The nanobody covers the end of a helix and the loop that follows it on a bacterial antitoxin VbhA domain-containing protein, a surface that also takes in the last residue of the target chain shown.

Target sequence: MGIKNDIEKFASDHKIALRDYQKSNLRNIEREYDGGKIDKDGVVNKVAFELKKEGRLLSSGEMRELKGKLH

Starting nanobody: QVQLVESGGGLVQAGGSLRLSCAASGRTISSYTVGWFRQAPGKEREFVAAILSGSGSTYYADSVKGRFTISRDNAKNTVYLQMNSLKPEDTAVYYCAAKESSSGYGRAERYSYWGQGTQVTVSS

Computed backbone of the complex, before any changes:
């Protein structure tokens, strides 16, 4: 299972609906992580930015929870 | 338990070429994702290139794209790194490594099997 699935599970658990363009961007984030270009903090920051585009601001607690769920 | 042995390192002038080999024994190399990593003195080990198990898809660090090519010869149970247009910045010990899954192909901590390394020195 890749980190895209981890992120989608997190979104589902927090009742966050992802638009199709956001799902495409999660695939890009997964490729960057798998290729070693970003670490888990980088993943969390990029996901937080992605969700902000649609008005969802993650709390610091939610960001820590997301990081803890990344494989 | 796959065992990996690198070879082909050496001293080369800038602009030159080298081909590194990663010979596998114990298991069939195509069952593994194989990555090349390099480490220069005082620096962390960095990703260079990978060829994925199964599909054989290839990936490269930005710093080597267009100059380096990873390939696999299943008959010889060997993965190669062709390094062209070498620069002094490419000087490092080069390691091949193997893992059983395709995820995390550029993350050294995800690799279970490692060769002992081969020195590449590029002089100006």
């Amino acid at each position: 299972m890749g980190i895209k699935n981890d992120i989608e599970k997190f979104a589902s658990d927090h009742k966050i609906a992802l638009r199709d363009y956001q799902k495409s961007n999660l695939r890009n984030i997964e490729r960057e992580y798998d290729g070693g270009k970003i670490d888990k903090d980088g993943v969390v920051n990029k996901v937080a930015f992605e969700l902000k585009k649609e008005g969802r601001l993650l709390s610091s607690g939610e960001m820590r929870e997301l990081k803890g769920k990344l494989h | 338990q796959v065992q990996l042995v690198e070879s082909g390192g050496g001293l080369v002038q800038a602009g030159g070429s080298l081909r590194l080999s990663c010979a596998a024994s114990g298991r069939t190399i195509s069952s593994y994702t194989v990555g090349w990593f390099r480490q220069a003195p005082g620096k962390e080990r960095e990703f260079v290139a990978a060829i994925l198990s199964g599909s054989g898809s290839t990936y490269y660090a930005d710093s080597v794209k267009g100059r380096f090519t990873i390939s696999r010869d299943n008959a010889k149970n060997t993965v190669y790194l062709q390094m062209n247009s070498l620069k002094p910045e490419d000087t490092a010990v080069y390691y091949c490594a193997a893992k059983e899954s395709s995820s995390g192909y550029g993350r050294a901590e995800r690799y279970s099997y490692w060769g002992q390394g081969t020195q590449v020195t590029v002089s100006s």

Residues are numbered sequentially along each chain, not by an antibody scheme. All structures and effects on binding described here are computed, and none has been tested by experiment.

At the start, the binder's CDR3 loop makes most of the contacts. The backbones of G104, Y105 and G106 hydrogen-bond to target D34, R107 reaches target Y33, G36 and I38, and R110 bonds to target Y33 and H71. In the framework, D62 forms a salt bridge with target K37. Each step mutates the working design, the best so far, and is compared with it.

## Step 1: G104→H/R110→M

Binder G104 bonds through its backbone to target D34, while R110 hydrogen-bonds to target Y33 and the H71 backbone. The calculation disfavors the pair, and the variant cannot be placed reliably. Methionine cannot reproduce arginine's hydrogen bonds, but the histidine may share the blame.

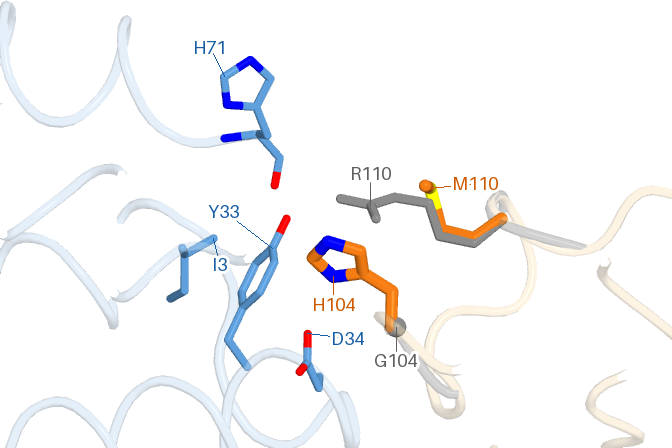
G104→H/R110→M near target Y33, D34 and H71, with old side chains in gray, new ones in orange and target residues in blue. In every panel, a dashed line is a polar contact in that particular model; a bond that most other predictions lack is treated as absent in the text.

## Step 2: S103→K/G104→Y

Binder S103 only grazes target D34, and G104 offers that residue a backbone hydrogen bond. This combination is favored and becomes the working design. Y104 now rests against target Y33, and K103 brushes target G2, E30 and D34. Ring contact and a positive charge near acidic residues could both help, so neither mutation takes sole credit.

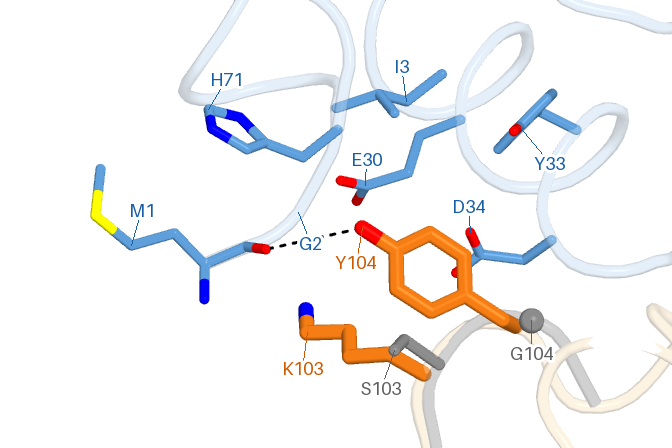
S103→K/G104→Y with target G2, E30, Y33 and D34.

## Step 3: R107→L

Binder R107 hydrogen-bonds to the backbones of target Y33 and I38 and lies against Y33 and G36. Leucine is strongly disfavored, leaving no dependable binding mode. The site probably needs arginine's reach and hydrogen-bond donors, both of which leucine lacks.

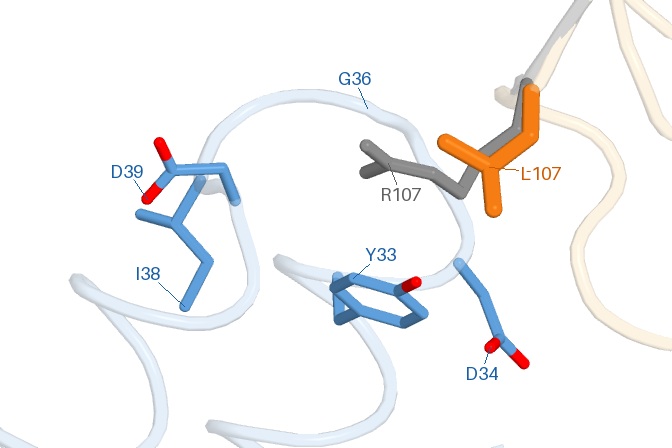
R107→L with target Y33, G36 and I38.

## Step 4: G106→R

Binder G106 makes a backbone-to-backbone hydrogen bond with target D34. The calculation comes out heavily against arginine and settles on no clear complex. Where the two main chains meet this closely, there may be no room for a long side chain.

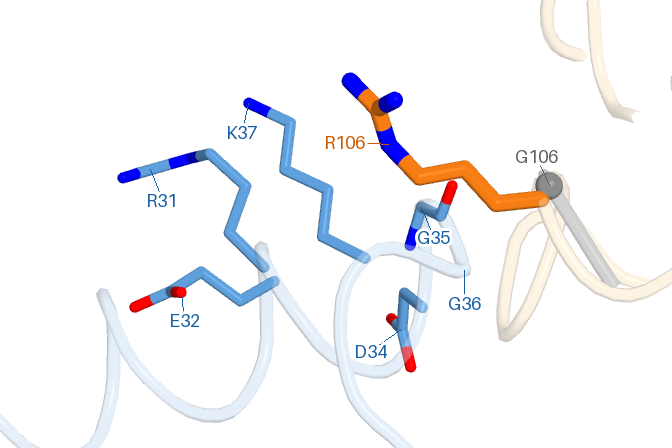
G106→R with target D34, G35 and G36.

## Step 5: G106→V

A smaller, branched residue replaces the same glycine that bonds to target D34. Valine is also strongly disfavored, with its placement uncertain. Since two very different side chains fare alike, the position may depend on glycine's minimal size or its unusual backbone freedom.

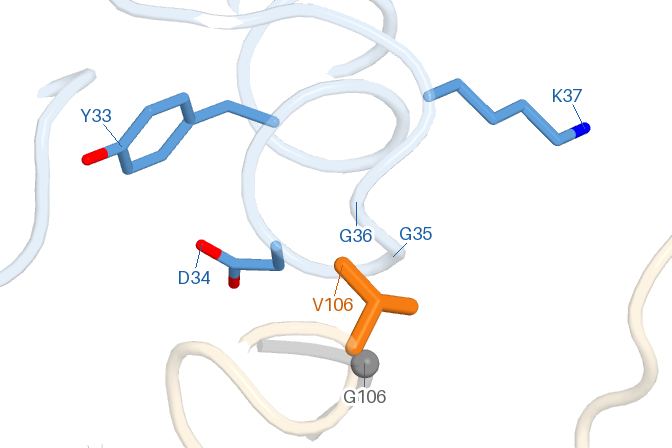
G106→V with target Y33, D34 and G35.

## Step 6: Y104→G/Y105→I

Binder Y104 leans on target Y33, while Y105 covers target D34 and G35 and bonds to the D34 backbone. The pair is disfavored by a wide margin, and no trustworthy arrangement emerges. The starting design docks with glycine at 104, which casts suspicion on isoleucine, though its effect is not isolated.

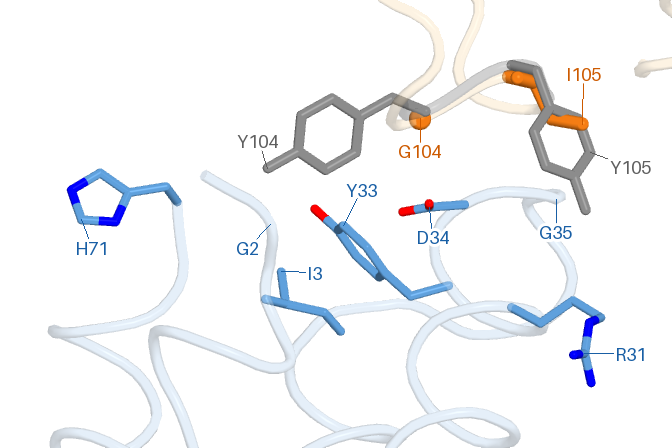
Y104→G/Y105→I with target Y33, D34 and G35.

## Step 7: Y104→W

Tryptophan enlarges the binder ring that rests on target Y33. The calculation strongly disfavors it and cannot position the nanobody with confidence. The indole may be too bulky, or may present its polar group in an unsuitable place.

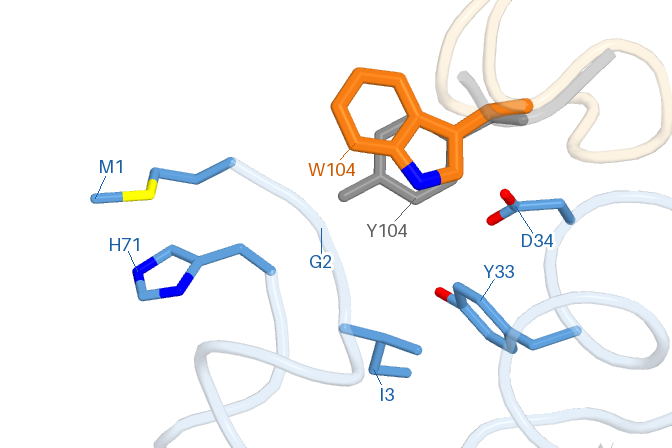
Y104→W with target I3, Y33 and H71.

## Step 8: Y104→P/Y105→R

These mutations replace the binder rings lying on target Y33 and on D34 and G35. Together they are heavily disfavored, and the docking becomes unreliable. Proline could distort the loop and arginine could cover the patch poorly, but the two effects cannot be separated.

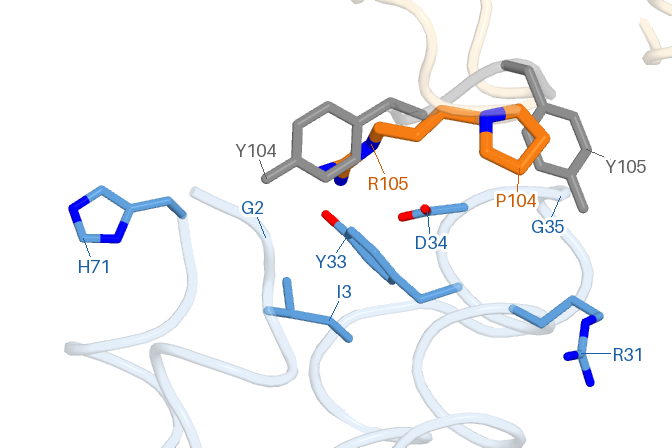
Y104→P/Y105→R with target Y33, D34 and G35.

## Step 9: Y104→F

Phenylalanine removes only the hydroxyl from the binder ring touching target Y33. It is strongly disfavored, with no well-defined complex. This suggests a role for the hydroxyl, although the ring contact seen so far does not explain so large an effect.

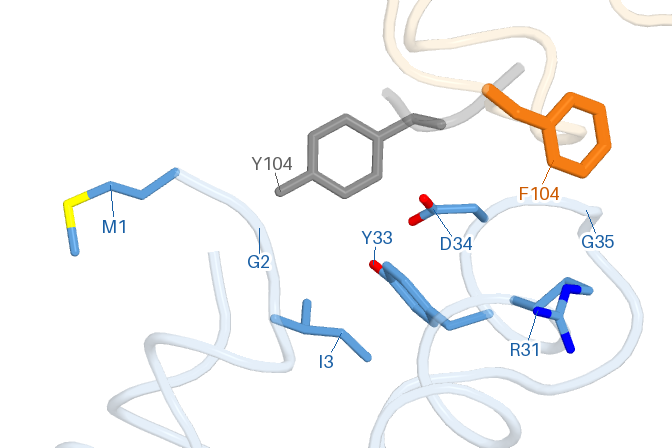
Y104→F with target I3, Y33 and D34.

## Step 10: Y104→K/Y105→K

Lysines replace the binder tyrosines that contact target Y33, D34 and G35. The calculation weighs heavily against this pair and finds no convincing orientation. Positive charge near D34 apparently cannot make up for losing the flat rings.

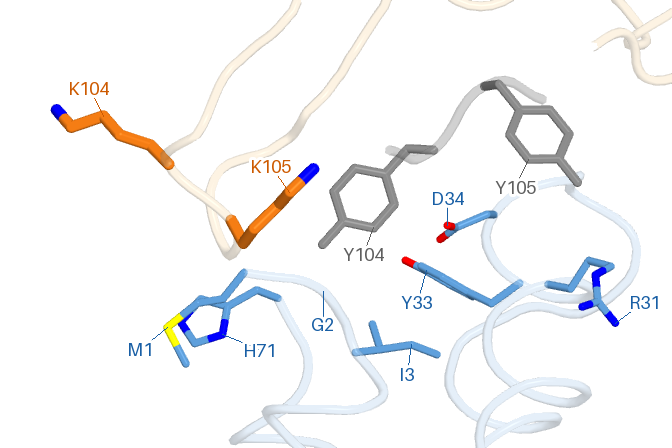
Y104→K/Y105→K with target Y33 and D34.

## Step 11: Y104→R

Here arginine alone replaces the binder tyrosine beside target Y33. The mutation is sharply disfavored, again without a reliable fit. Along with the tryptophan and phenylalanine results, this suggests that tyrosine's particular shape and polar tip suit the site.

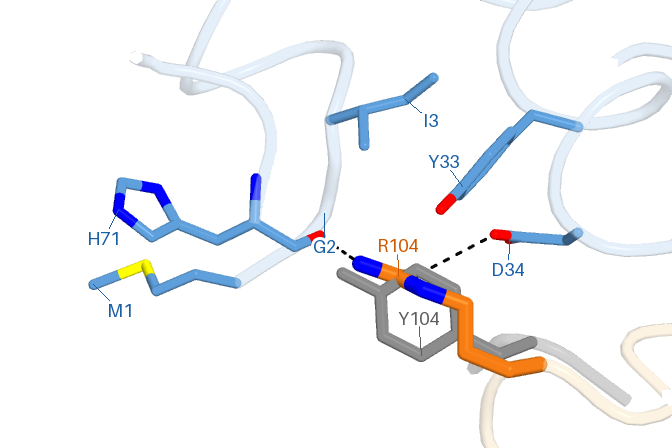
Y104→R with target Y33, D34 and H71.

## Step 12: Y105→W

Binder Y105 lies over target D34 and G35 and bonds to the D34 backbone. Tryptophan is strongly favored by the calculation and joins the working design. W105 keeps those contacts, and binder R110 regains the hydrogen bond to target Y33 that it had at the start. Target G35 has no side chain, so the broader ring may cover the exposed backbone more fully.

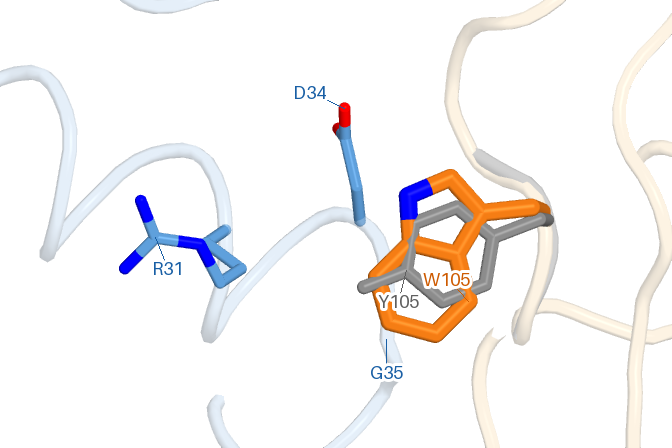
Y105→W with target R31, D34 and G35.

## Step 13: Y59→R/W105→Y

Binder Y59, in CDR2, lightly touches target R31, and W105 covers target D34 and G35. The pair is strongly disfavored. Y105 keeps the same contacts as tryptophan, while R59 has no lasting contact with the target. Undoing the previous gain could account for the drop, and repulsion between R59 and target R31 may add to it.

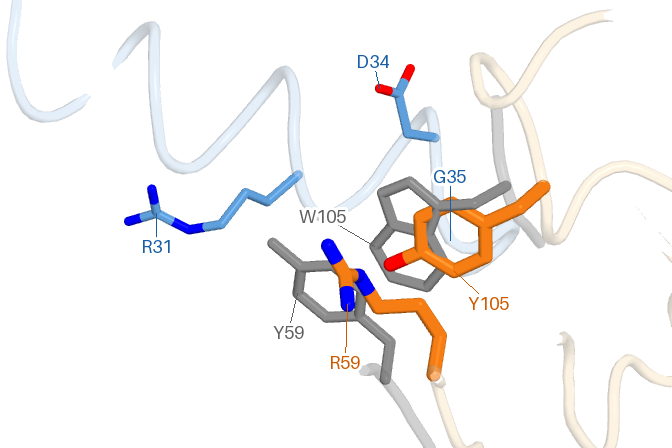
Y59→R/W105→Y with target R31, D34 and G35.

## Step 14: S101→G

Binder S101, in CDR3, makes no persistent contact with the target. The calculation favors glycine, which is carried forward. G101 makes no such contact either, so the interface offers no direct explanation. Extra backbone freedom might help the loop settle.

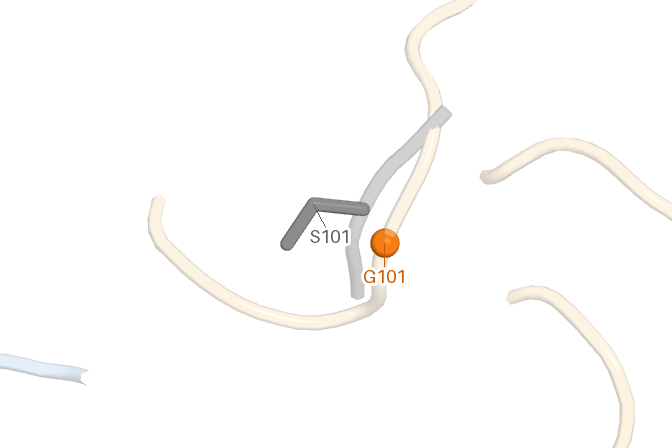
S101→G, with no target residue close enough to be drawn.

## Step 15: G106→Y/R107→N

Binder G106 bonds to the target D34 backbone, and R107 to the backbones of target Y33 and I38. This variant is heavily disfavored and has no dependable placement. As steps 3 to 5 suggest, tyrosine may crowd the glycine site, while asparagine is probably too short to stand in for arginine.

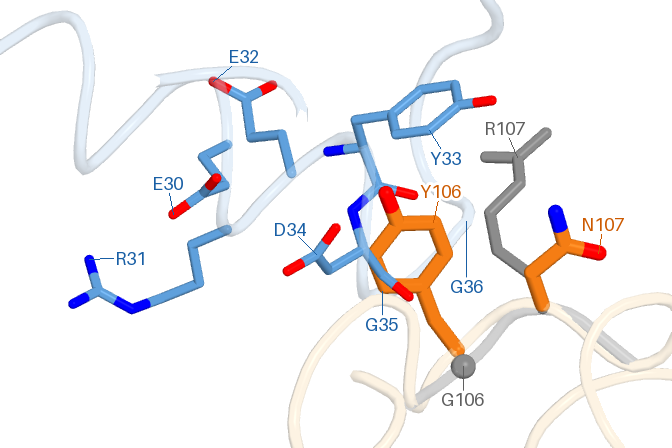
G106→Y/R107→N with target Y33, D34 and G36.

## Step 16: K103→G/Y104→G

In the current model, binder K103 rests on target M1 and G2 and forms a salt bridge with E30. Y104 lies against target Y33, bonds through its backbone to D34 and hydrogen-bonds to the H71 backbone. The calculation strongly disfavors the double glycine. G103 merely skims D34, G104 keeps only its backbone bond, and binder R110 loses its bonds to target Y33 and H71. The removed side chains therefore seem to support a wider network, though their shares are unknown.

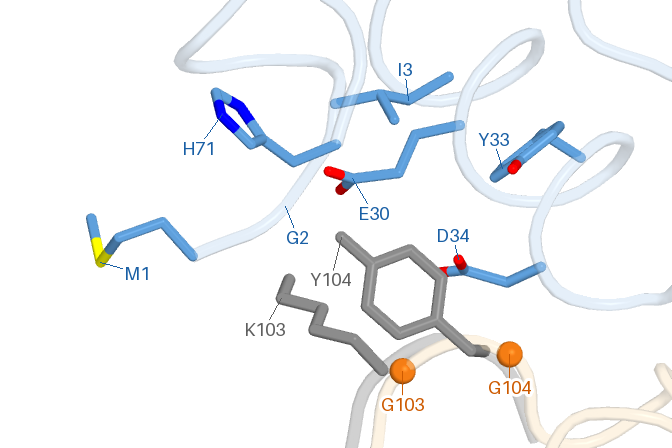
K103→G/Y104→G with target M1, G2, E30, Y33 and H71.

## Step 17: Y104→S/G106→Q

Binder Y104 engages target Y33, D34 and H71, and G106 bonds to the D34 backbone. The combination is disfavored by a large margin, and its binding mode is unresolved. Serine keeps a hydroxyl but lacks tyrosine's ring and reach, while glutamine adds bulk at 106. Either could be responsible.

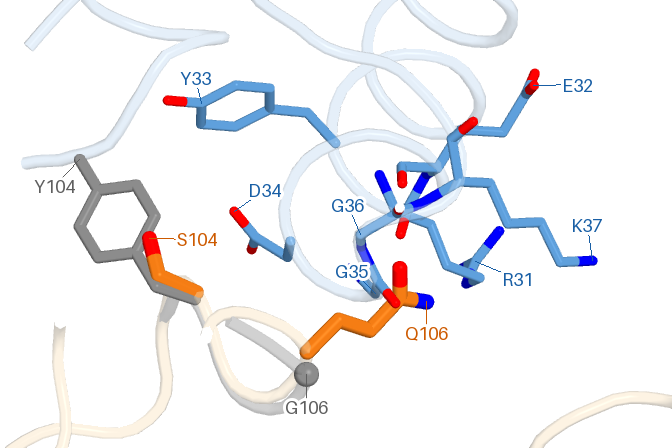
Y104→S/G106→Q with target Y33, D34 and G35.

## What the predictions favor

The best design overall is the one from step 14, carrying S101→G/S103→K/G104→Y/Y105→W. It is strongly favored over the start, and its interface is predicted with confidence.

Final nanobody: QVQLVESGGGLVQAGGSLRLSCAASGRTISSYTVGWFRQAPGKEREFVAAILSGSGSTYYADSVKGRFTISRDNAKNTVYLQMNSLKPEDTAVYYCAAKEGSKYWGRAERYSYWGQGTQVTVSS

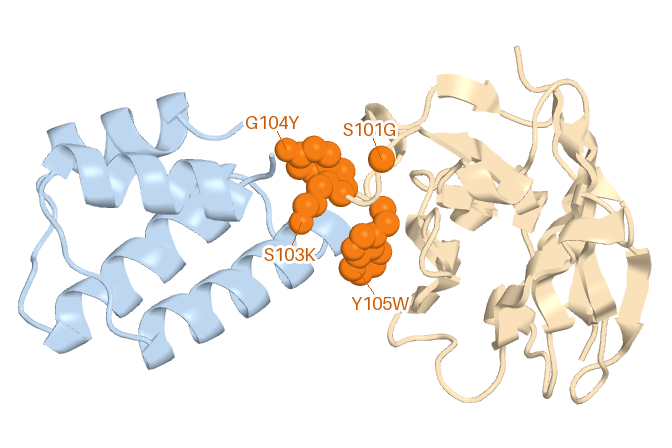
The whole final complex, with the target in pale blue, the binder in pale orange and side chains that differ from the start as orange spheres.

The predictions favor a CDR3 whose backbone at positions 104 to 106 hydrogen-bonds to target D34. Position 104 prefers tyrosine, which lies on target Y33 and reaches H71. Position 105 does best with a broad tryptophan ring over target R31, D34 and G35. Glycine suits 106, and the long hydrogen-bonding side chain of arginine suits 107, where it meets the target's backbone.

Around this core, the favored design pairs K103 with target E30, D62 with target K37, and R110 with target Y33 and H71. Binder Y59 rests on target R31, and glycine is preferred to serine at 101. Framework K65 sits near the like charge of target K37, a possible strain that no step examines.

The calculations argue against adding a side chain at 106, shortening R107, replacing Y104 even with another aromatic residue, or stripping the side chains from 103 and 104 together.